Client: My target is a phage tail tube protein from Ornithinimicrobium, possibly just one domain of it. What is the site like?

Target sequence: MSITATEAVFNSSYRLDVSDDDGTTWTPIAGLNSFSPTTATTTADNSDFNSGQYGSDVPTQKKVAVTATVIRRHDGTAYDAGQELVRVSAEDGSLLRYRWYDSGFVGGESKEADAYAQWAPQGGNQTTLQNINITLNVQGKPESVAHPDAP

Starting binder: SLKEIELEKLYKELEKLVEKKRKKDKIMDDISKRIDYYDDLQDLVEEDSEEYKRYDKEVDRLIDEHEKTHQIANKILNKMLDVVEKIEKVEQ

A model of the two together, with the target as the first chain:
């Protein structure tokens, strides 16, 4: 057995990082099992004077949020710093900046966006391995950025 | 040894669950691409058109299918985590 059973459940090629200083410092979110970067425009966005009728924009609420499934990670003394930033921001409703990129393909997708997060444990198990759904309600249009691993 | 036999059984079970999870993840990925397709079509038509309304309904349907598939994938992942926990107990 050349790999641990825990390693066998990590199979996403995407990386997801979070920043609480507007993209100056990036903290990786460990334990990523799956990642879906798709967002769709809501009907409310198309009706609420992003086309101009009332003059001020309602915050964007996408029909499909960027989603991630993570396995709760810790080092024996502290939970993963990236996961903790997301969990705390979900609790207090703060806006953080996220980036996601395909770590196996430097020519692939690489995006940045501000988002409000939701943190949703998916089981009642009291063990150290917990399935967590992270939902990122992206604000505005994700920005294409240079891949972090590009030369 | 009995430990090696038990681990072999557990790793085979984990492998089956990983494959089931991968298949559900593939379905979700395909649904996401279809959502992107209809979302792009919505950009090409007037918001009050019949075409826009039709595409919007399809996006809503695909979102529902994505969520249903996601819940199944979550159950598979929880089973995978149960198997991982058993493996760790045997290895220790």
């Amino acid at each position: 057995m050349s790999i641990t059973a825990t390693e066998a459940v990590f199979n996403s090629s995407y990386r997801l990082d979070v920043s609480d200083d507007d993209g100056t410092t990036w903290t990786p979110i460990a334990g990523l099992n799956s990642f879906s970067p798709t967002t769709a425009t809501t009907t409310a966005d198309n009706s609420d004077f992003n086309s101009g009728q009332y003059g001020s924009d309602v915050p964007t609420q996408k029909k499909v949020a960027v989603t991630a499934t993570v396995i709760r990670r810790h080092d024996g003394t502290a939970y993963d710093a990236g996961q903790e930033l997301v969990r705390v921001s979900a609790e207090d409703g703060s806006l953080l900046r996220y980036r996601w990129y395909d770590s196996g393909f430097v020519g692939g997708e690489s995006k940045e966006a501000d988002a409000y997060a939701q943190w949703a444990p998916q089981g009642g198990n009291q063990t150290t391995l917990q399935n967590i759904n992270i939902t990122l309600n992206v604000q505005g249009k994700p920005e294409s950025v240079a891949h972090p691993d590009a030369p | 040894s009995l430990k090696e036999i038990e681990l072999e059984k557990l790793y085979k079970e984990l492998e089956k669950l990983v494959e089931k999870k991968r298949k559900k993840d593939k379905i979700m990925d395909d649904i996401s691409k279809r959502i992107d397709y209809y979302d792009d079509l919505q950009d090409l038509v007037e918001e009050d058109s019949e075409e826009y309304k039709r595409y919007d309904k399809e996006v809503d349907r695909l979102i529902d299918e994505h969520e249903k598939t996601h819940q199944i994938a979550n159950k598979i992942l929880n089973k995978m985590l149960d198997v991982v926990e058993k493996i760790e107990k045997v290895e220790q």

Consultant: The site stretches across several strands, their neighboring loops and a helical segment near the N-terminus. Your 92-residue minibinder lays two long helices along it. Every structure and effect here is predicted, with no binding measurements behind it. We compare each variant with the parent, the best design up to that point.

Client: Take E8A/K21V/D60W first. Binder E8 has no steady contact, K21 hydrogen-bonds to target N33, and D60 forms a salt bridge with target K63.

Consultant: This variant is predicted to bind more weakly. A8 and W60 have no steady partners, and V21 only grazes target N33. Giving up polar pairings probably costs more than new salt bridges elsewhere return, though the swaps cannot be judged separately.

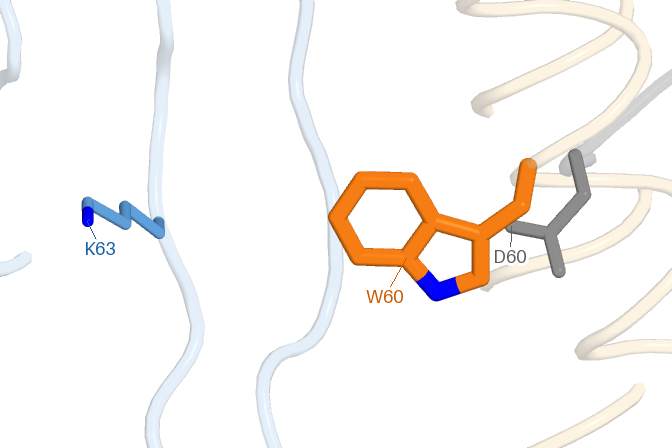
D60W beside target K63, with the old side chain gray, the new one orange and target residues blue. The close-ups each come from a single predicted structure, whose polar contacts are dashed; some don't hold up in repeat predictions, and the text doesn't count them.

Client: What about E47Q/L77Q/N78T? Binder E47 is in a loop, with no lasting target contact. In helix 2, L77 rests on target N33, I71 and N131, and N78 hydrogen-bonds to that same N131.

Consultant: Predicted affinity falls sharply, and the model finds no reliable placement for the binder. I suspect the polar glutamine suits target I71 poorly, or the shorter threonine misses its partner, but there are no dependable contacts to check.

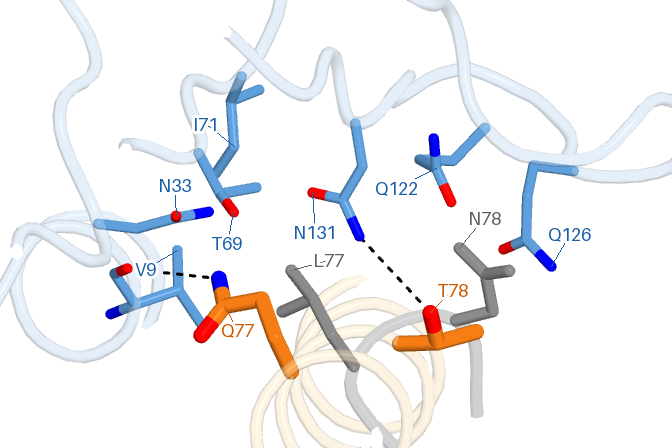
L77Q and N78T with target residues including N33, I71 and N131.

Client: And D39L? That helix 1 aspartate lies against target A40 and hydrogen-bonds to the backbone of target T41.

Consultant: It is predicted to bind much more tightly and becomes the parent. L39 leans on target K62. Farther away, binder H66 gains a hydrogen bond to target S36, N78 to the target G123 backbone, and E85 to target T127. Leucine may suit the lysine's hydrocarbon stem and spare the cost of burying a charge, letting the whole binder settle differently.

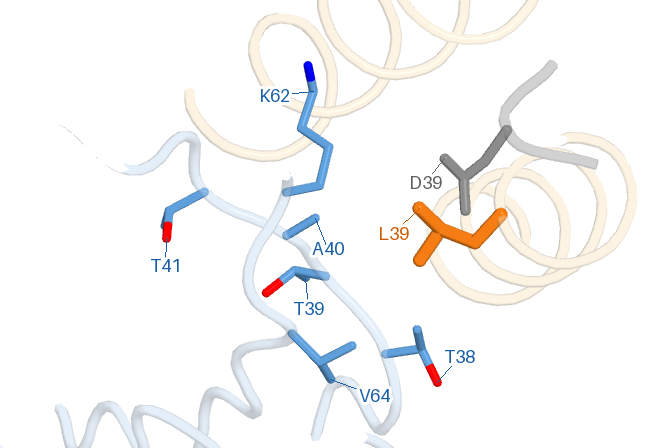
D39L with target residues including A40, T41 and K62.

Client: Next is D82L, in helix 2, where the aspartate hydrogen-bonds to target Q126.

Consultant: The calculation disfavors it. L82 finds no steady partner, and binder N78 and L81 also lose contacts with target Q126. The aspartate probably helps hold that loop against the helix, using a hydrogen bond that a leucine side chain cannot make.

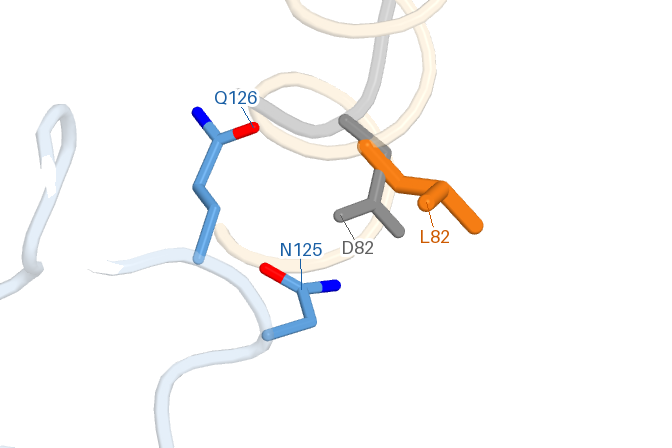
D82L near target N125 and Q126.

Client: How does D60A/E85Y/I87Y fare? Binder D60 now pairs with target K62, E85 has a web of hydrogen bonds to the backbone and side chains along target T127 to L129, and I87 touches target A5.

Consultant: It is a much poorer predicted binder. A60 loses the salt bridge, Y85 merely rests on target Q126, and Y87 still touches target A5. A tyrosine cannot reproduce a carboxylate's hydrogen bonding, so that is a likely cause, although the lost bridge may contribute.

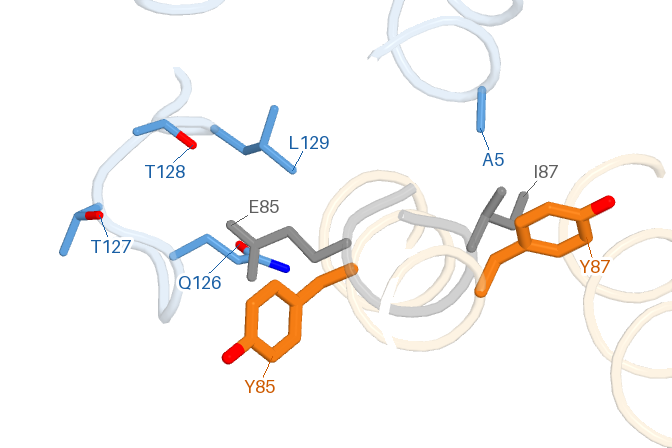
E85Y and I87Y with target A5 and Q126 through L129.

Client: Consider R22N/D29M/D36E, all in helix 1. R22 and D29 have no steady target contacts. D36 sits on target T38, close to the like-charged target E109.

Consultant: Predicted affinity rises, so this is the new parent. N22 hydrogen-bonds to target N11, and M29 nestles against target Y14 and P37. E36 keeps its old neighbors and reaches target K111 for a salt bridge. Binder K33 also engages target Y14 and E109. Nonpolar packing and longer reach could both help, but this variant cannot apportion the credit.

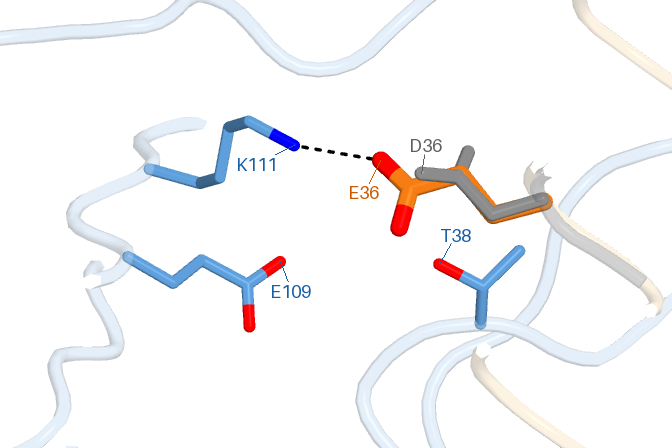
D36E with target T38, E109 and K111.

Client: What happens with Y52L/D56Q/L77Y? Binder Y52 and D56 both touch target P59, and D56 pairs with target K62. L77 rests on target N33, I71 and N131.

Consultant: The variant is far less likely to bind, by the model, and has no trustworthy docked arrangement. Tyrosine may be too bulky at 77, and glutamine removes the charge at 56. Both variants that replace L77 lose their placement, which suggests a close fit there, though each carries other swaps.

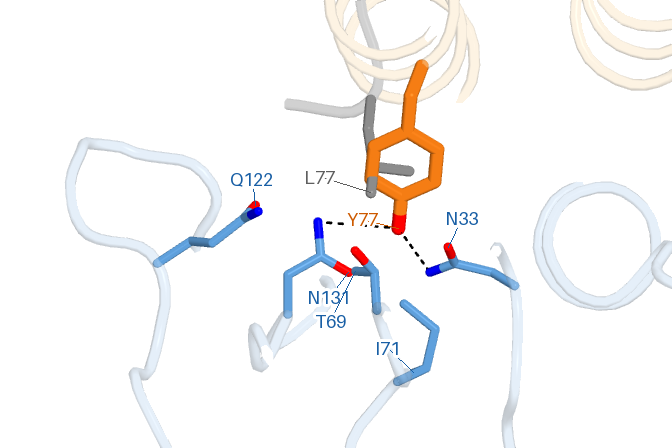
L77Y with target residues including N33, I71 and N131.

Client: And K21Q alone? The binder's lysine hydrogen-bonds to target N33.

Consultant: Predicted affinity is essentially unchanged, and the parent stays. Q21 makes the same hydrogen bond, so a long polar side chain seems sufficient, with or without a positive charge.

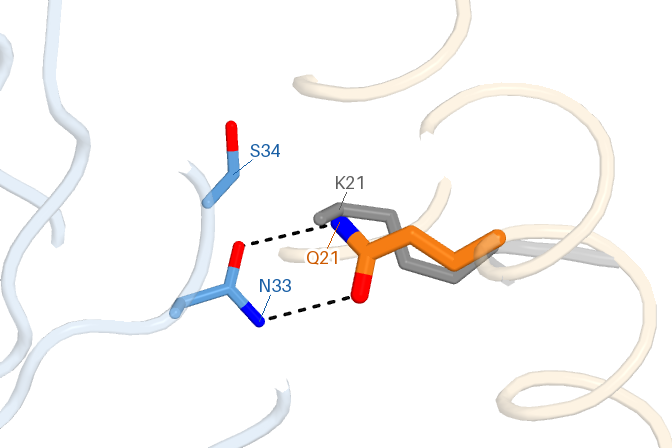
K21Q beside target N33 and S34.

Client: Now E36I/D40T/N74L. Binder E36 pairs with target K111, D40 pairs with target K141, and N74 hydrogen-bonds to target Q122 and N131.

Consultant: This one is predicted to bind far more weakly. I36 still touches target T38 and L74 touches target Q122, but those salt bridges and hydrogen bonds are gone. Packing apparently cannot replace the polar pairings, though no single swap can be blamed.

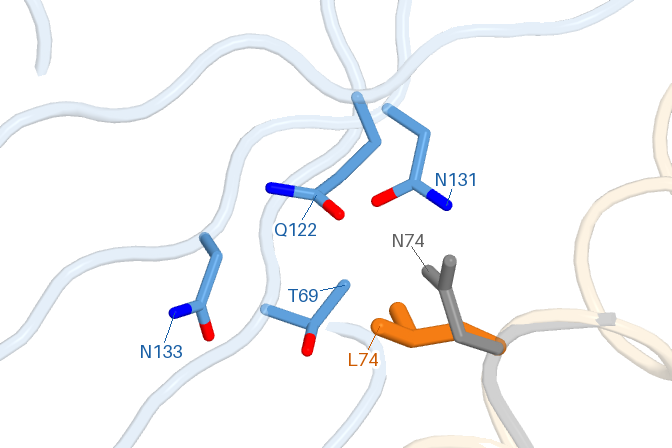
N74L with target T69, Q122, N131 and N133.

Client: What about M29E? The binder's methionine lies against target Y14 and P37.

Consultant: That gives a poorer predicted binder. E29 scarcely reaches target Y14, and binder K33 loses its links to target Y14 and E109. Since this swap comes alone, it supports the idea that the aromatic ring and proline prefer a nonpolar partner to an acidic one.

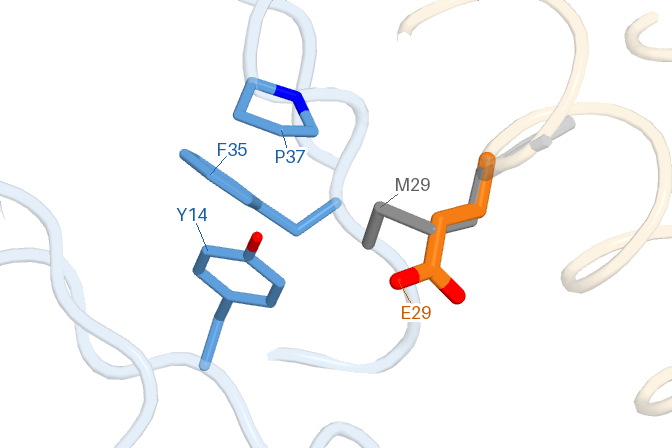
M29E with target Y14, F35 and P37.

Client: Then H70M, in helix 2. In the parent, the histidine only brushes target T69 and N133.

Consultant: The calculation rates it about level with the parent, which we keep. M70 makes just a glancing contact with target N133. Neither side chain seems engaged enough to matter much.

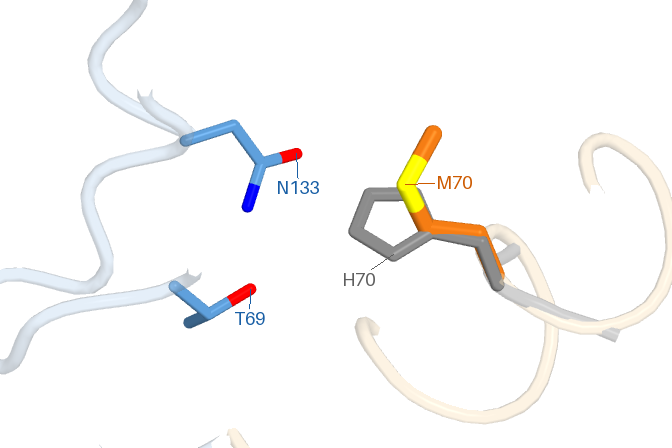
H70M near target T69 and N133.

Client: How about Y52I, where the binder's tyrosine rests on target P59?

Consultant: Predicted binding holds roughly steady, so the swap is not carried forward. I52 covers the same proline, suggesting that a nonpolar surface is enough and the ring and hydroxyl are dispensable.

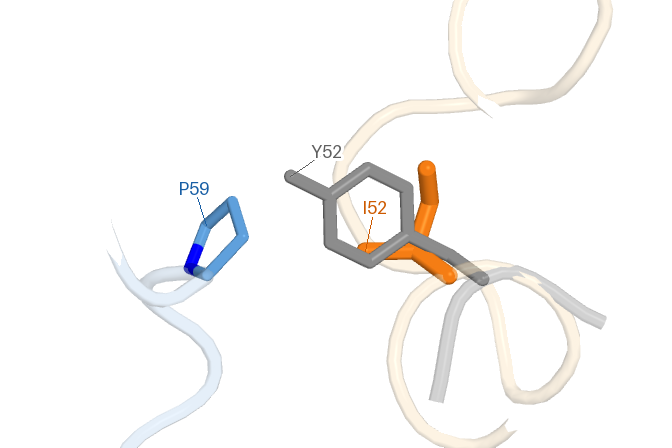
Y52I beside target P59.

Client: And H66R? That helix 2 histidine both touches and hydrogen-bonds to target S36.

Consultant: Predicted affinity drops steeply. R66 hydrogen-bonds to target S36 and T67, yet binder S32 loses its packing on target S36, and D40 loses its bridge to target K141. The arginine's own contacts do not explain the drop. Its length may disturb how helix 1 sits.

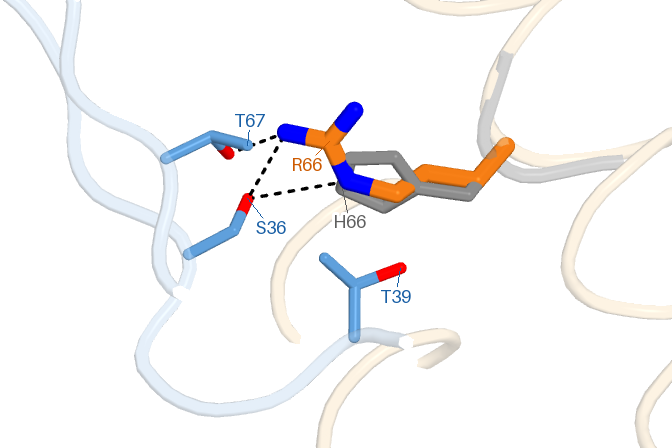
H66R with target S36, T39 and T67.

Client: Take Y11E/N22R/M29D. Binder Y11 touches target A5, N22 hydrogen-bonds to target N11, and M29 covers target Y14 and P37.

Consultant: The model makes this variant less likely to bind. E11 and R22 have no steady contacts, and D29 hardly meets its target neighbors. Restoring the starting residues at 22 and 29 fits the earlier picture of an acid suiting 29 poorly, but losing the tyrosine could matter too.

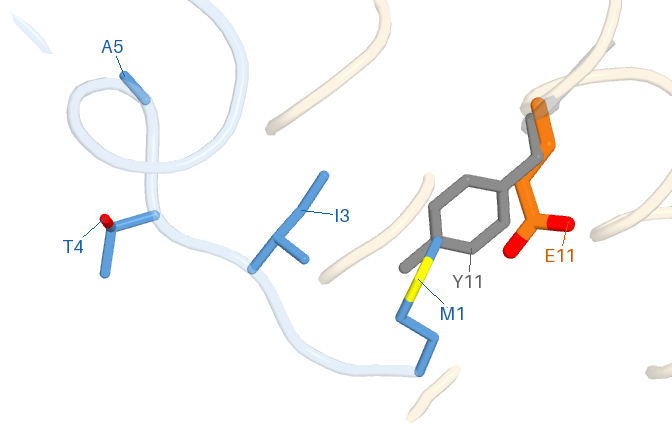
Y11E with target M1, I3, T4 and A5.

Client: What does V59A do? The valine, in helix 2, sits against target K62.

Consultant: It makes no real difference to predicted affinity, and the parent stands. A59 barely reaches the lysine, so the valine's contact probably contributes little.

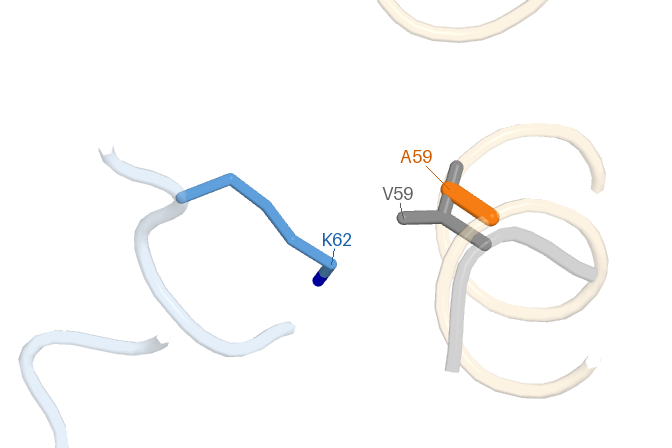
V59A beside target K62.

Client: And S32L, in helix 1? The serine lies against target S36 and hydrogen-bonds to the backbone of target T38.

Consultant: It is strongly disfavored by the calculation. L32 touches target S36 and P37 but cannot make the hydrogen bond. Binder M29 loses target P37, and K33 loses target Y14 and E109. A small hydroxyl group seems to suit this close approach, whereas leucine likely pushes its neighbors away.

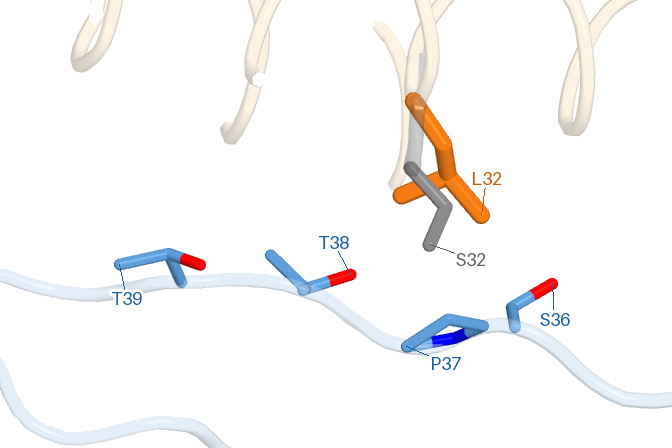
S32L with target S36 through T39.

Client: What about E15V/N74L/E85I? Binder E15 has no steady contact, N74 hydrogen-bonds to target Q122 and N131, and E85 to target T127 through L129.

Consultant: It is predicted to bind more weakly. V15 stays unengaged, L74 only skims its neighbors, and I85 keeps just some packing on target L129. Lost hydrogen bonds are the likely cause, in line with the other variants at 74 and 85, though neither position is changed alone.

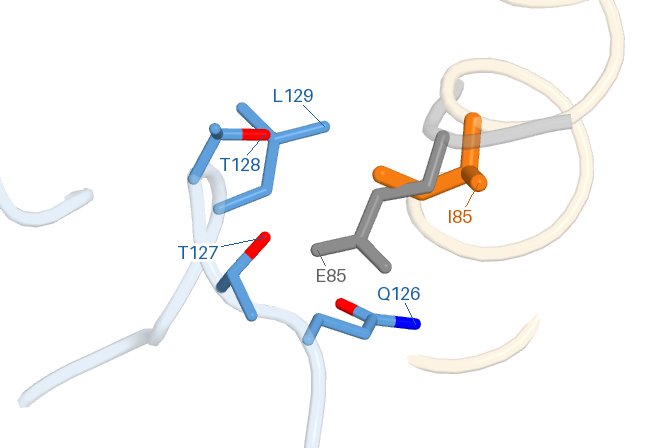
E85I with target Q126 through L129.

Client: Which design comes out best overall?

Consultant: The one carrying R22N/D29M/D36E/D39L. It is a far better predicted binder than the start, and the model is confident of its interface.

Final binder: SLKEIELEKLYKELEKLVEKKNKKDKIMMDISKRIEYYLDLQDLVEEDSEEYKRYDKEVDRLIDEHEKTHQIANKILNKMLDVVEKIEKVEQ

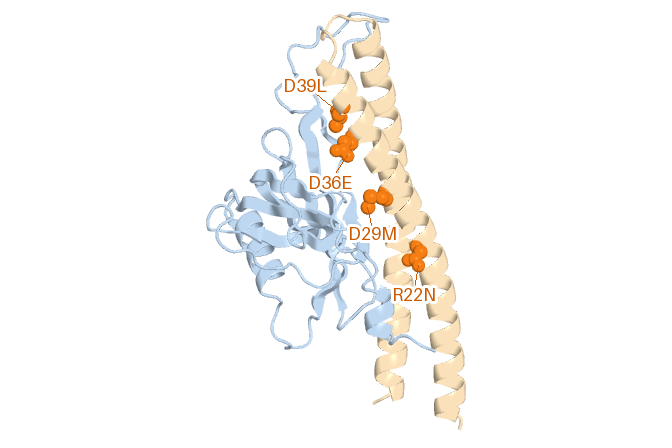
The final complex, with the target pale blue, the binder pale orange and side chains that differ from the start as orange spheres.

Client: So what does this target want from a binder?

Consultant: On helix 1, the predictions favor a nonpolar side chain at 29 against target Y14 and P37, and a small hydrogen-bonding serine at 32. They also favor leucine over aspartate at 39, although its contact with target K62 does not hold in the final model. On helix 2, they favor histidine over arginine at 66, and aspartate over leucine at 82, beside target Q126. Single swaps support each of these.

Combined swaps suggest, less firmly, keeping leucine at 77 on target I71, asparagines at 74 and 78 near target N131, and glutamate at 85 along target T127 to L129. They also point to acids facing the target's lysines: binder 36 toward K111, 40 toward K141, and 56 and 60 toward K62. Binder positions 21, 52, 59 and 70 tolerate Q, I, A and M, respectively.

The predictions argue against an acid at 29 or 39, extra bulk at 32 or 66, and trading well-matched hydrogen bonds or salt bridges for nonpolar contact alone.